# Mutating a nanobody against a Prochlorococcus nucleoside phosphorylase

The starting design is a 124-residue nanobody that lies along the strands of its target, the pyrimidine/purine nucleoside phosphorylase of Prochlorococcus marinus (possibly a single domain of it). All structures and effects described here are computed by a model, and none is measured.

Target sequence: MIQKKTLGVMLEGGYEFKTASRKLMQIHSGKLNVKIEGDQDWTFITEGMDFNVPKNSSFCLEVLELVNYTCSYFDD

Starting nanobody: EVQLVESGGGLVRAGGSLRLSCAASLRASEFRDSDMGWFRQDPGKEREFVAAIDTFDGSTSYPDSVKGRFTISKDNARNAVYLQMNNLKPEDTAVYYCAVGYSSGLAPEDFDYWGQGTQVTVSS

Backbone model:
């Protein structure tokens, strides 16, 4: 069940995140690579794509072009 | 009006540590729904993202430049966030600002209220 939904912006650069709730990231513009904890390789994400991040996990982003996105928080 | 008060800045040698604090004049429910962060700025430059914590669920984020060295944390009872800065380097020298917003974004434009800033100086 969705508990929270927000809009956001990320500037170019590398980021590390630690998640508590499971999140769905929906990319509306821009380009990034994502690597979720346990993955071997980076995955390319761009406009119109999304990715899910498990709760109590971590992931890295490399934002290649300024990203505009929606982040949905799930209670599960 | 939301007020943010930073403290804990100062002068430290390279390799040292500092702990910054930011107290927010928010109602408990507003604090719980906020996204709080730290930014830093050199004179004449844009504010640089340093750390953020989503007070809703406690999720955190950092740029690569500080990962593994800086840790953001929160105290919901005190409406406060903290930045533990370890293994400080001369390039960490800047004015550090606390900020609060109500989005998941990490750009300065995603934050609505800003503190006055606290100076951190790291000597070699």
């Amino acid at each position: 069940m969705i508990q929270k939904k927000t809009l956001g912006v990320m500037l170019e650069g590398g980021y590390e995140f630690k998640t508590a709730s499971r999140k769905l990231m929906q990319i509306h513009s821009g380009k990034l690579n994502v690597k979720i904890e346990g993955d071997q390789d980076w995955t390319f994400i761009t406009e119109g794509m999304d990715f899910n991040v498990p709760k109590n996990s971590s992931f890295c982003l490399e934002v290649l072009e300024l990203v505009n996105y929606t982040c949905s928080y799930f209670d599960d | 009006e939301v007020q943010l008060v930073e403290s804990g800045g100062g002068l430290v040698r390279a390799g040292g540590s500092l702990r910054l604090s930011c107290a927010a004049s928010l109602r408990a429910s507003e604090f719980r729904d906020s996204d709080m962060g730290w930014f830093r700025q050199d004179p004449g430059k844009e504010r640089e993202f340093v750390a953020a914590i989503d007070t809703f669920d406690g999720s955190t984020s950092y740029p690569d430049s500080v990962k593994g060295r800086f840790t953001i944390s929160k105290d919901n009872a005190r409406n406060a966030v903290y930045l533990q800065m370890n293994n400080l380097k001369p390039e960490d020298t800047a004015v550090y600002y606390c900020a609060v917003g109500y989005s998941s974004g990490l750009a300065p434009e995603d934050f609505d209220y800003w503190g006055q800033g606290t100076q951190v100086t790291v000597s070699s």

Numbering runs sequentially along each chain, without an antibody scheme. The nanobody's CDR2 meets target Gln3, Lys4, Tyr73 and the stretch from Phe17 to Lys23. Its framework lies against target Gly14 to Glu16, while CDR3 follows the strand from target Thr6 toward Leu11. Each round mutates the best design so far and is judged against it.

## Round 1: Arg32Asp and Ala107Val

Arg32, in CDR1, has no stable contact with the target. Ala107, in CDR3, rests on target Val9 and Leu11 and shares a backbone hydrogen bond with Val9. As a result of these mutations, predicted affinity is gained, and both are carried forward.

Val107 loses the backbone bond but extends its packing to target Met10, as suits a branched side chain on a hydrophobic patch. Asp32 makes no stable contact, although its neighbour Asp33 gains a salt bridge with target Lys4. Either mutation could be responsible.

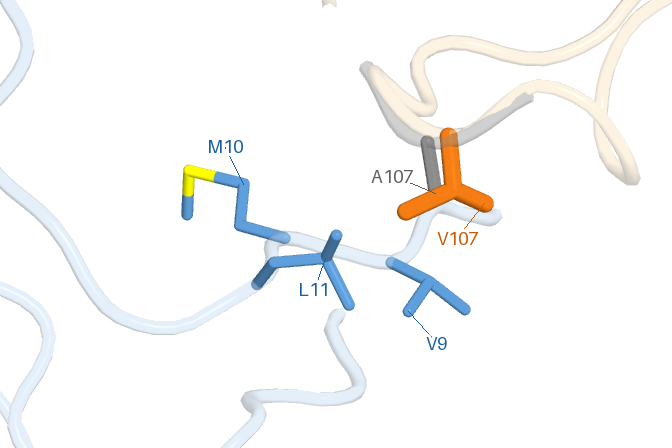
Ala107Val beside target Val9, Met10 and Leu11, with the old side chain gray, the new one orange and target residues blue. These views use one predicted model apiece and draw its polar contacts as dashes; the discussion ignores those that don't recur across predictions.

## Round 2: Asp57Leu and Gly105Ser

Asp57, in CDR2, forms a salt bridge with target Lys23, hydrogen bonds to Ser21 and packs against Ala20 and Tyr73. Gly105, in CDR3, grazes target Leu7 to Val9 and Tyr69. The outcome is a large loss of predicted binding, and the pair is discarded.

The model cannot place this variant reliably. Leucine offers neither charge nor side-chain hydrogen bonds, and serine may crowd the target strand.

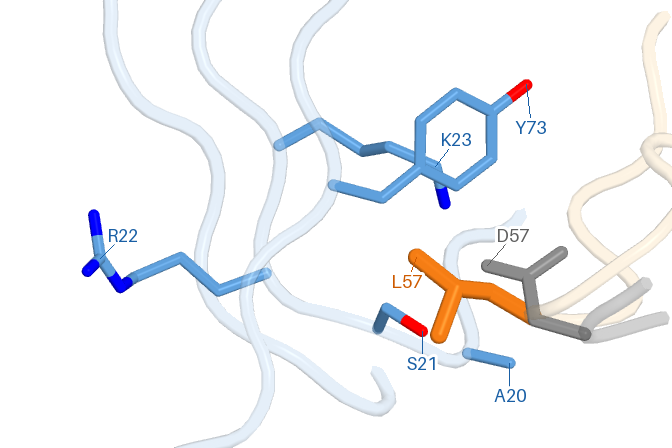
Asp57Leu, laid onto the earlier pose, near target Ser21, Lys23 and Tyr73.

## Round 3: Thr60Tyr and Leu106Tyr

Thr60, in CDR2, pairs backbone to backbone with target Lys18. Leu106, in CDR3, pairs likewise with target Val9 and packs against Met10, Tyr15 and Phe17. What the tyrosines produce is much weaker predicted binding, so neither is kept.

No dependable pose emerges. A rigid ring may fit poorly in the space that leucine fills, though Tyr60 could also contribute.

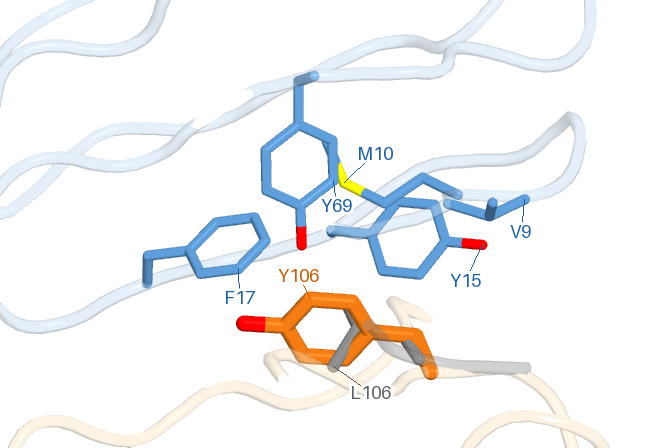
Leu106Tyr near target Met10, Tyr15 and Phe17.

## Round 4: Val107Ala and Asp110Asn

Val107 covers target Val9, Met10 and Leu11, and Asp110, also in CDR3, hydrogen bonds to the Val9 backbone. With these mutations, much predicted affinity is lost, and the design stays unchanged.

Ala107 packs only on target Leu11, while Asn110 merely brushes Val9. The binder's Ser104 loses bonds to target Leu7 and Tyr69, and the Asp33 salt bridge disappears. Less hydrophobic surface and a weaker hydrogen bond acceptor together probably loosen CDR3.

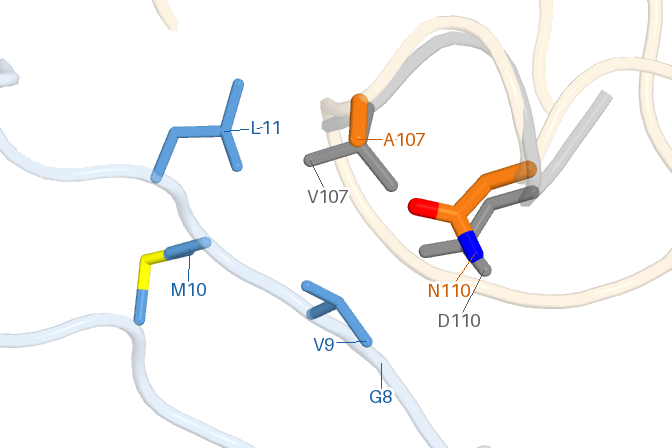
Val107Ala and Asp110Asn beside target Val9, Met10 and Leu11.

## Round 5: Ser61Asn and Leu106Gly

Ser61, in CDR2, touches target Phe17, which Leu106 also contacts along with Met10 and Tyr15. The outcome is a steep fall in modelled binding, and both mutations are dropped.

Asn61 still touches target Phe17, but Gly106 retains only the backbone bond to Val9. The vacated hydrophobic space is the likeliest cause, suggesting that backbone pairing cannot replace side-chain packing here.

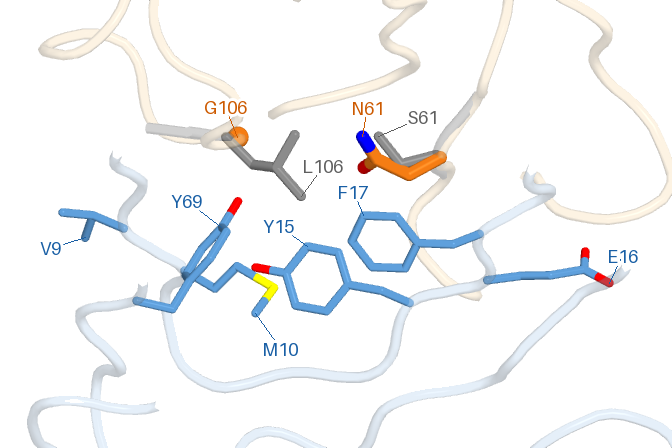
Leu106Gly and Ser61Asn near target Met10, Tyr15 and Phe17.

## Round 6: Asp35Thr and Thr55Ile

Neither Asp35, in CDR1, nor Thr55, in CDR2, makes lasting contact with the target. What these mutations produce is tighter predicted binding, and the variant becomes the best design so far.

The new residues also stay clear of the target. Nearby, the binder's Asp33 trades its salt bridge with target Lys4 for a backbone hydrogen bond. The contacts do not explain the gain, which may reflect loop shape.

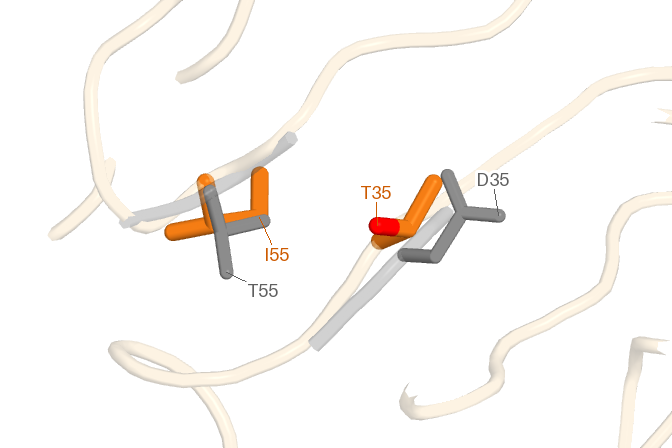
Asp35Thr and Thr55Ile, with no target residue close enough to be drawn.

## Round 7: Ser103Gly and Ser104Tyr

In CDR3, Ser103 only skims target Thr6 and Leu7. Ser104 hydrogen bonds through its hydroxyl to target Thr6 and the Leu7 backbone, and through its own backbone to Leu7 and Tyr69. As a result of the pair, predicted affinity falls sharply, and the variant is set aside.

Gly103 remains peripheral. Tyr104 keeps the backbone bonds and packs on target Thr6, Tyr69 and Cys71, but the short hydroxyl's bonds vanish, as does the link from binder Asp110 to target Val9. Added packing seems a poor exchange for these polar contacts.

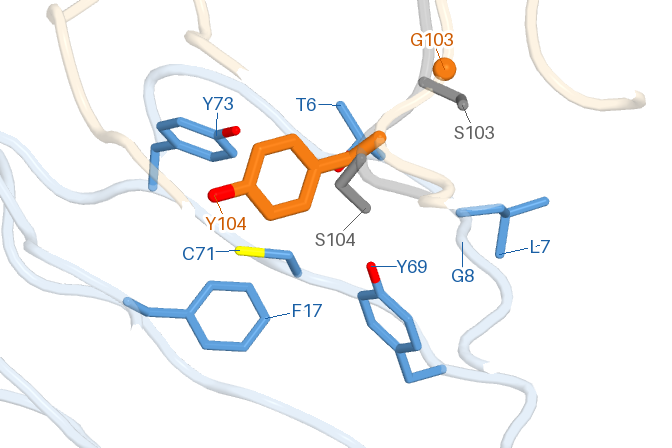
Ser104Tyr and Ser103Gly near target Thr6, Leu7, Tyr69 and Cys71.

## Round 8: Ser59Tyr and Ser104Val

Ser59, in CDR2, hydrogen bonds to target Lys23 and the Ala20 backbone, while Ser104 bonds to target Thr6, Leu7 and Tyr69. The outcome is a large loss of computed binding, and both serines are retained.

The variant's placement is uncertain. Valine has no hydroxyl and tyrosine holds its own far from the backbone, so neither is likely to reproduce serine's bonds.

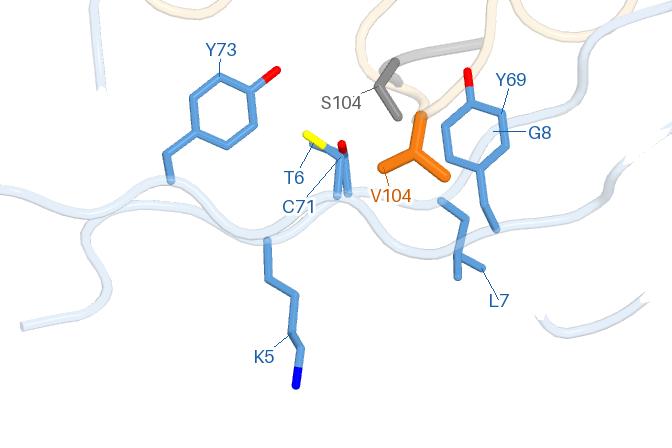
Ser104Val, laid onto the earlier pose, near target Thr6, Leu7 and Tyr69.

## Round 9: Asp57Pro and Ser59Trp

Asp57 and Ser59 together engage target Lys23 and the loop at Ala20 and Ser21. What their replacement produces is far weaker predicted binding, and it is not adopted.

The model finds no convincing pose. Proline removes the charge and constrains the backbone, while tryptophan adds bulk, so this polar cluster is probably dismantled.

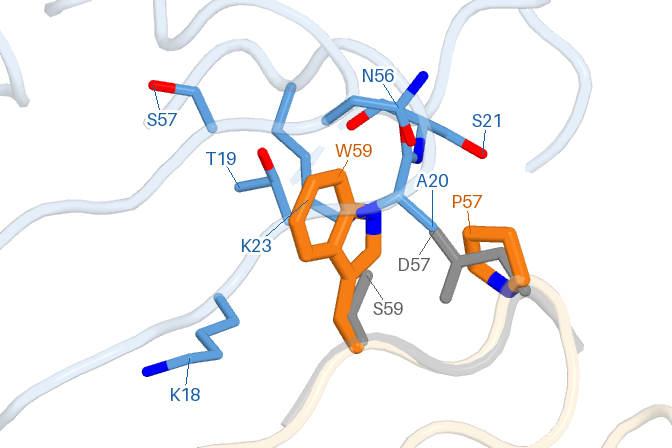
Ser59Trp and Asp57Pro, laid onto the earlier pose, near target Ala20, Ser21 and Lys23.

## Round 10: Phe56Trp and Ser103Pro

Phe56, in CDR2, lies against target Gln3 and Lys4, and Ser103 is in slight contact with Thr6 and Leu7. As a result of these mutations, predicted affinity is lost, though less severely than in the previous round, and neither is kept.

Trp56 additionally reaches target Tyr73, and Pro103 packs on Leu7. However, the binder's Ser104 loses its hydroxyl bond to Leu7, and Asp57 no longer packs on target Ser21. The new contacts may come at their neighbours' expense.

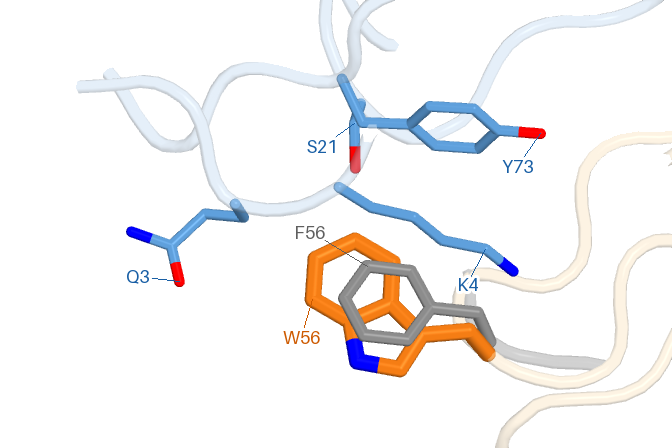
Phe56Trp beside target Gln3, Lys4 and Tyr73.

## Round 11: Ser104Phe and Gly105Lys

Ser104 is hydrogen bonded to target Thr6, Leu7 and Tyr69, and Gly105 passes lightly over Leu7 to Val9 and Tyr69. The outcome is a pronounced loss of expected binding, and the pair is rejected.

Phe104 packs on target Phe17 and keeps only the backbone bond to Tyr69, while Lys105 presses on Gly8. The binder's Asp33 and Asp110 also lose their bonds. Large side chains here plausibly push CDR3 off the target strand.

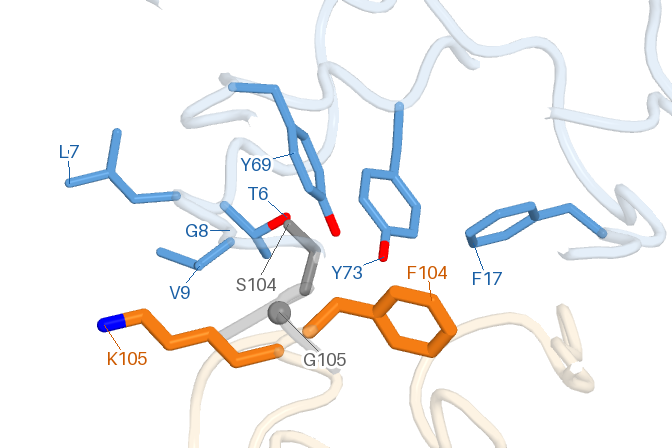
Ser104Phe and Gly105Lys near target Gly8, Phe17 and Tyr69.

## Round 12: Asp54Arg and Leu106Phe

Asp54, in CDR2, forms a salt bridge with target Lys4 and a hydrogen bond with Tyr73. Leu106 sits among target Met10, Tyr15 and Phe17. What these mutations produce is much weaker modelled binding, and the best design so far stands.

No reliable complex is predicted. Arginine would set a positive charge against target Lys4, and phenylalanine may share tyrosine's apparent misfit at binder position 106. The effects cannot be separated.

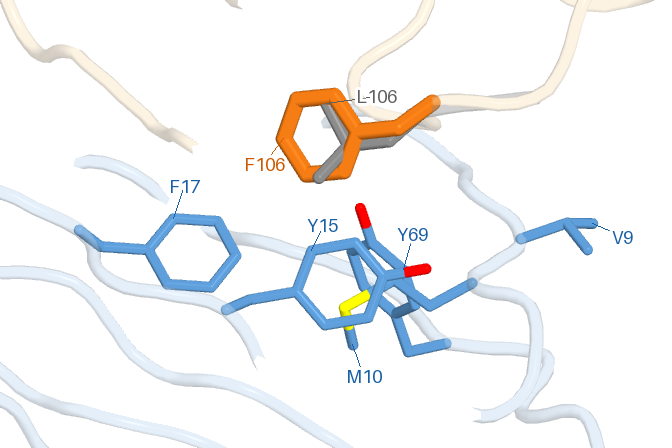
Leu106Phe near target Met10, Tyr15 and Phe17.

## Round 13: Ser34Ala and Val107Gly

Ser34, in CDR1, has no persistent target contact, whereas Val107 packs on target Val9, Met10 and Leu11. With this pair, predicted affinity drops steeply, and the variant is discarded.

Ala34 remains out of contact. Gly107 scarcely reaches target Val9, and the binder's Asp110 loses its bond there. As with alanine in round 4, the smaller residue probably leaves the hydrophobic patch uncovered.

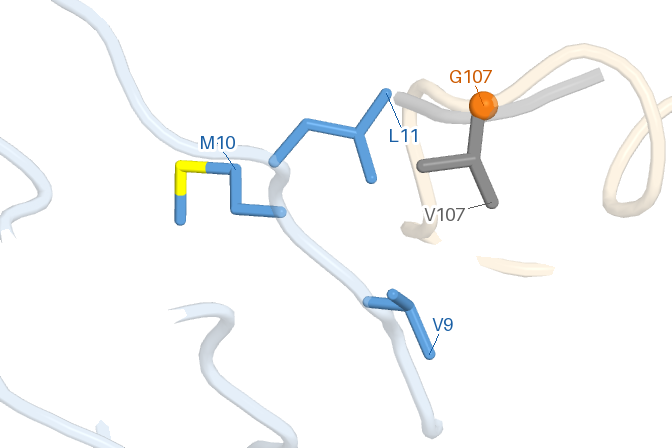
Val107Gly beside target Val9, Met10 and Leu11.

## Round 14: Ser59Gln and Ser104Gln

The hydroxyl of Ser59 bonds to target Ala20 and Lys23, and that of Ser104 to Thr6 and Leu7. The outcome of introducing glutamines is a large loss of predicted binding, so neither is carried forward.

Gln59 still bonds to target Lys23 and packs on Thr19, but misses the Ala20 backbone. Gln104 keeps its backbone bonds, yet its side chain bonds to target Tyr73 instead. Polarity alone seems insufficient when the side chain overshoots its original partners.

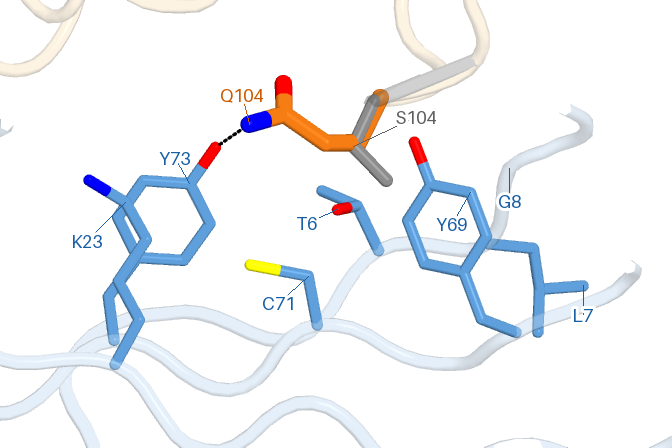
Ser104Gln near target Thr6, Leu7, Tyr69 and Tyr73.

## Round 15: Asp57Phe and Val107Asp

Asp57 holds target Ser21 and Lys23 through polar contacts, while Val107 covers the hydrophobic stretch from Val9 to Leu11. What these mutations produce is far weaker computed binding, and both are dropped.

The nanobody adopts a different pose, with Phe57 against target Phe17, Met25, Tyr69 and Cys71, and Asp107 without stable contact. Each site receives the opposite chemistry to its original partner, which probably explains the shift.

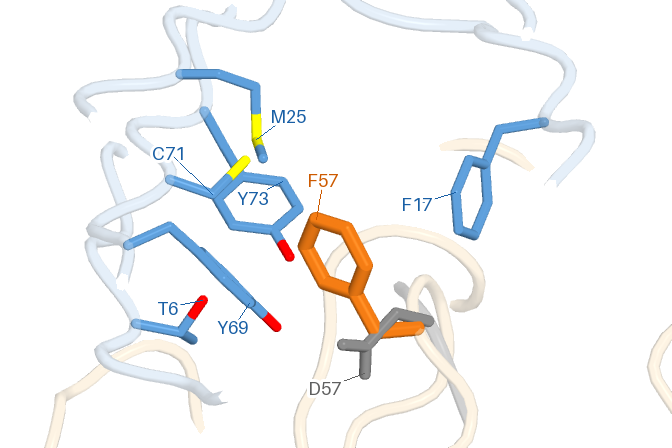
Asp57Phe, with the old binder laid onto the new pose, near target Phe17, Met25, Tyr69 and Cys71.

## Round 16: Asp57Asn and Ser104Glu

Asp57 pairs its charge with target Lys23 and bonds to Ser21, while Ser104 directs its hydroxyl toward Thr6 and Leu7. As a result of the mutations, much predicted affinity is lost, and the design is unchanged.

Asn57, similar in shape but neutral, only packs on target Tyr73. Glu104 keeps backbone bonds but extends to target Cys71 and Tyr73, and the binder's Asp54 loses its hold on that tyrosine. Both the missing charge and competition for Tyr73 may contribute.

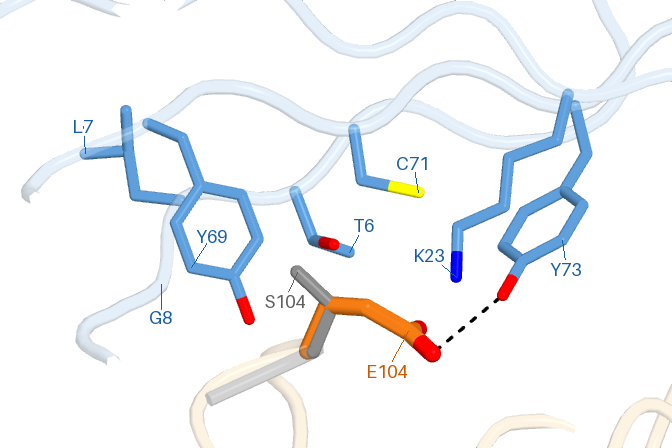
Ser104Glu near target Thr6, Leu7, Cys71 and Tyr73.

## Round 17: Asp33Glu and Asp57Ser

Asp33, in CDR1, bonds through its backbone to target Lys4, and Asp57 contacts Ala20, Ser21, Lys23 and Tyr73. The outcome is a severe loss of modelled binding, and the pair is not retained.

Glu33 preserves the backbone bond, but Ser57 makes only glancing contacts. The binder's Ser59 loses its bond to target Lys23, and Asp54 its bond to Tyr73. This suggests that the Asp57 carboxylate helps position the rest of CDR2.

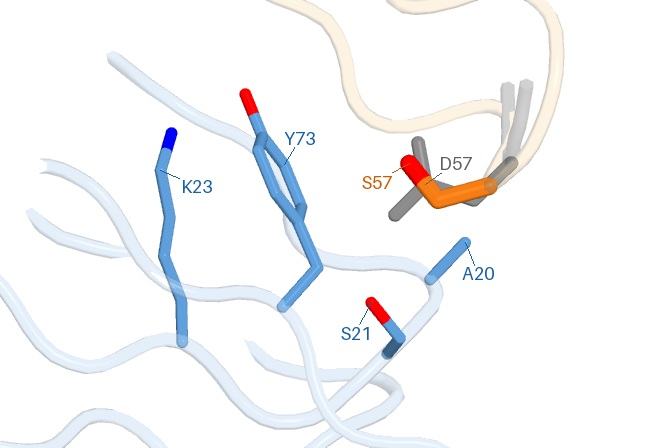
Asp57Ser near target Ala20, Ser21, Lys23 and Tyr73.

## Round 18: Thr35Gln and Ser103Gly

Thr35, in CDR1, makes no stable target contact, and Ser103 lightly touches target Thr6 and Leu7. What these mutations produce is tighter predicted binding, and both are carried forward.

The contacts are essentially unchanged and do not explain the gain, although glycine might let CDR3 bend more easily. Since Ser103Gly also appears in round 7, the loss there more probably stems from Ser104Tyr.

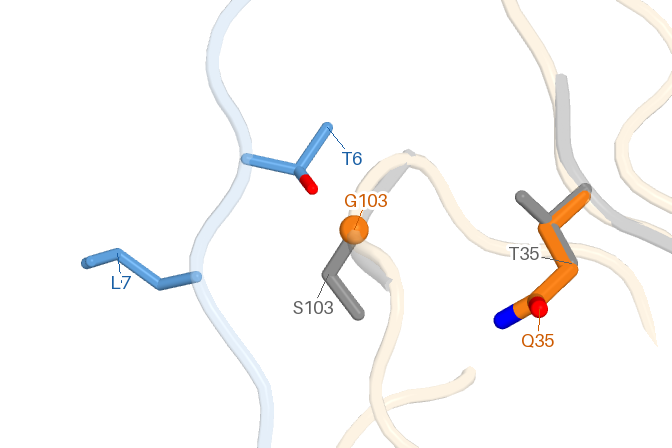
Ser103Gly and Thr35Gln, with target Thr6 and Leu7.

## The resulting design

The best design overall comes from round 18 and differs from the start by Arg32Asp, Asp35Gln, Thr55Ile, Ser103Gly and Ala107Val. Its interface is modelled with confidence, and its predicted binding is far stronger than that of the starting design.

Final nanobody: EVQLVESGGGLVRAGGSLRLSCAASLRASEFDDSQMGWFRQDPGKEREFVAAIDIFDGSTSYPDSVKGRFTISKDNARNAVYLQMNNLKPEDTAVYYCAVGYGSGLVPEDFDYWGQGTQVTVSS

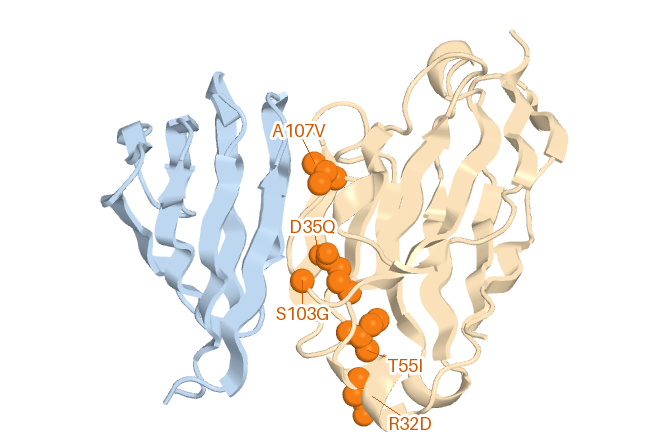
The whole final complex, with the target pale blue, the binder pale orange and side chains that differ from the start as orange spheres.

## What the target asks of a binder

Because the mutations come in pairs, preferences at individual positions are inferences. In CDR2, the predictions favor aspartates at 54 and 57, facing target Lys4 and Lys23, and a small hydroxyl at 59. Phe56 rests on target Gln3, Lys4 and Tyr73, while the backbones of binder Thr60, Tyr62 and Asp64 pair with target Lys18, Glu16 and Gly14.

In CDR3, they favor serine at 104 for short hydrogen bonds to target Thr6 and Leu7, followed by glycine at 105. Leu106 and Val107 supply aliphatic packing against target Val9 to Leu11, Tyr15 and Phe17, and Asp110 secures the Val9 backbone.

The changes to avoid, on these predictions, are removing or reversing the acidic charges, enlarging binder residues 59, 104 or 105, placing a ring or glycine at 106, and shrinking or charging 107. Apart from valine at 107, the favored mutations lie at positions with little or no target contact, so the modelled route to tighter binding is to preserve the central contacts and vary the residues around them.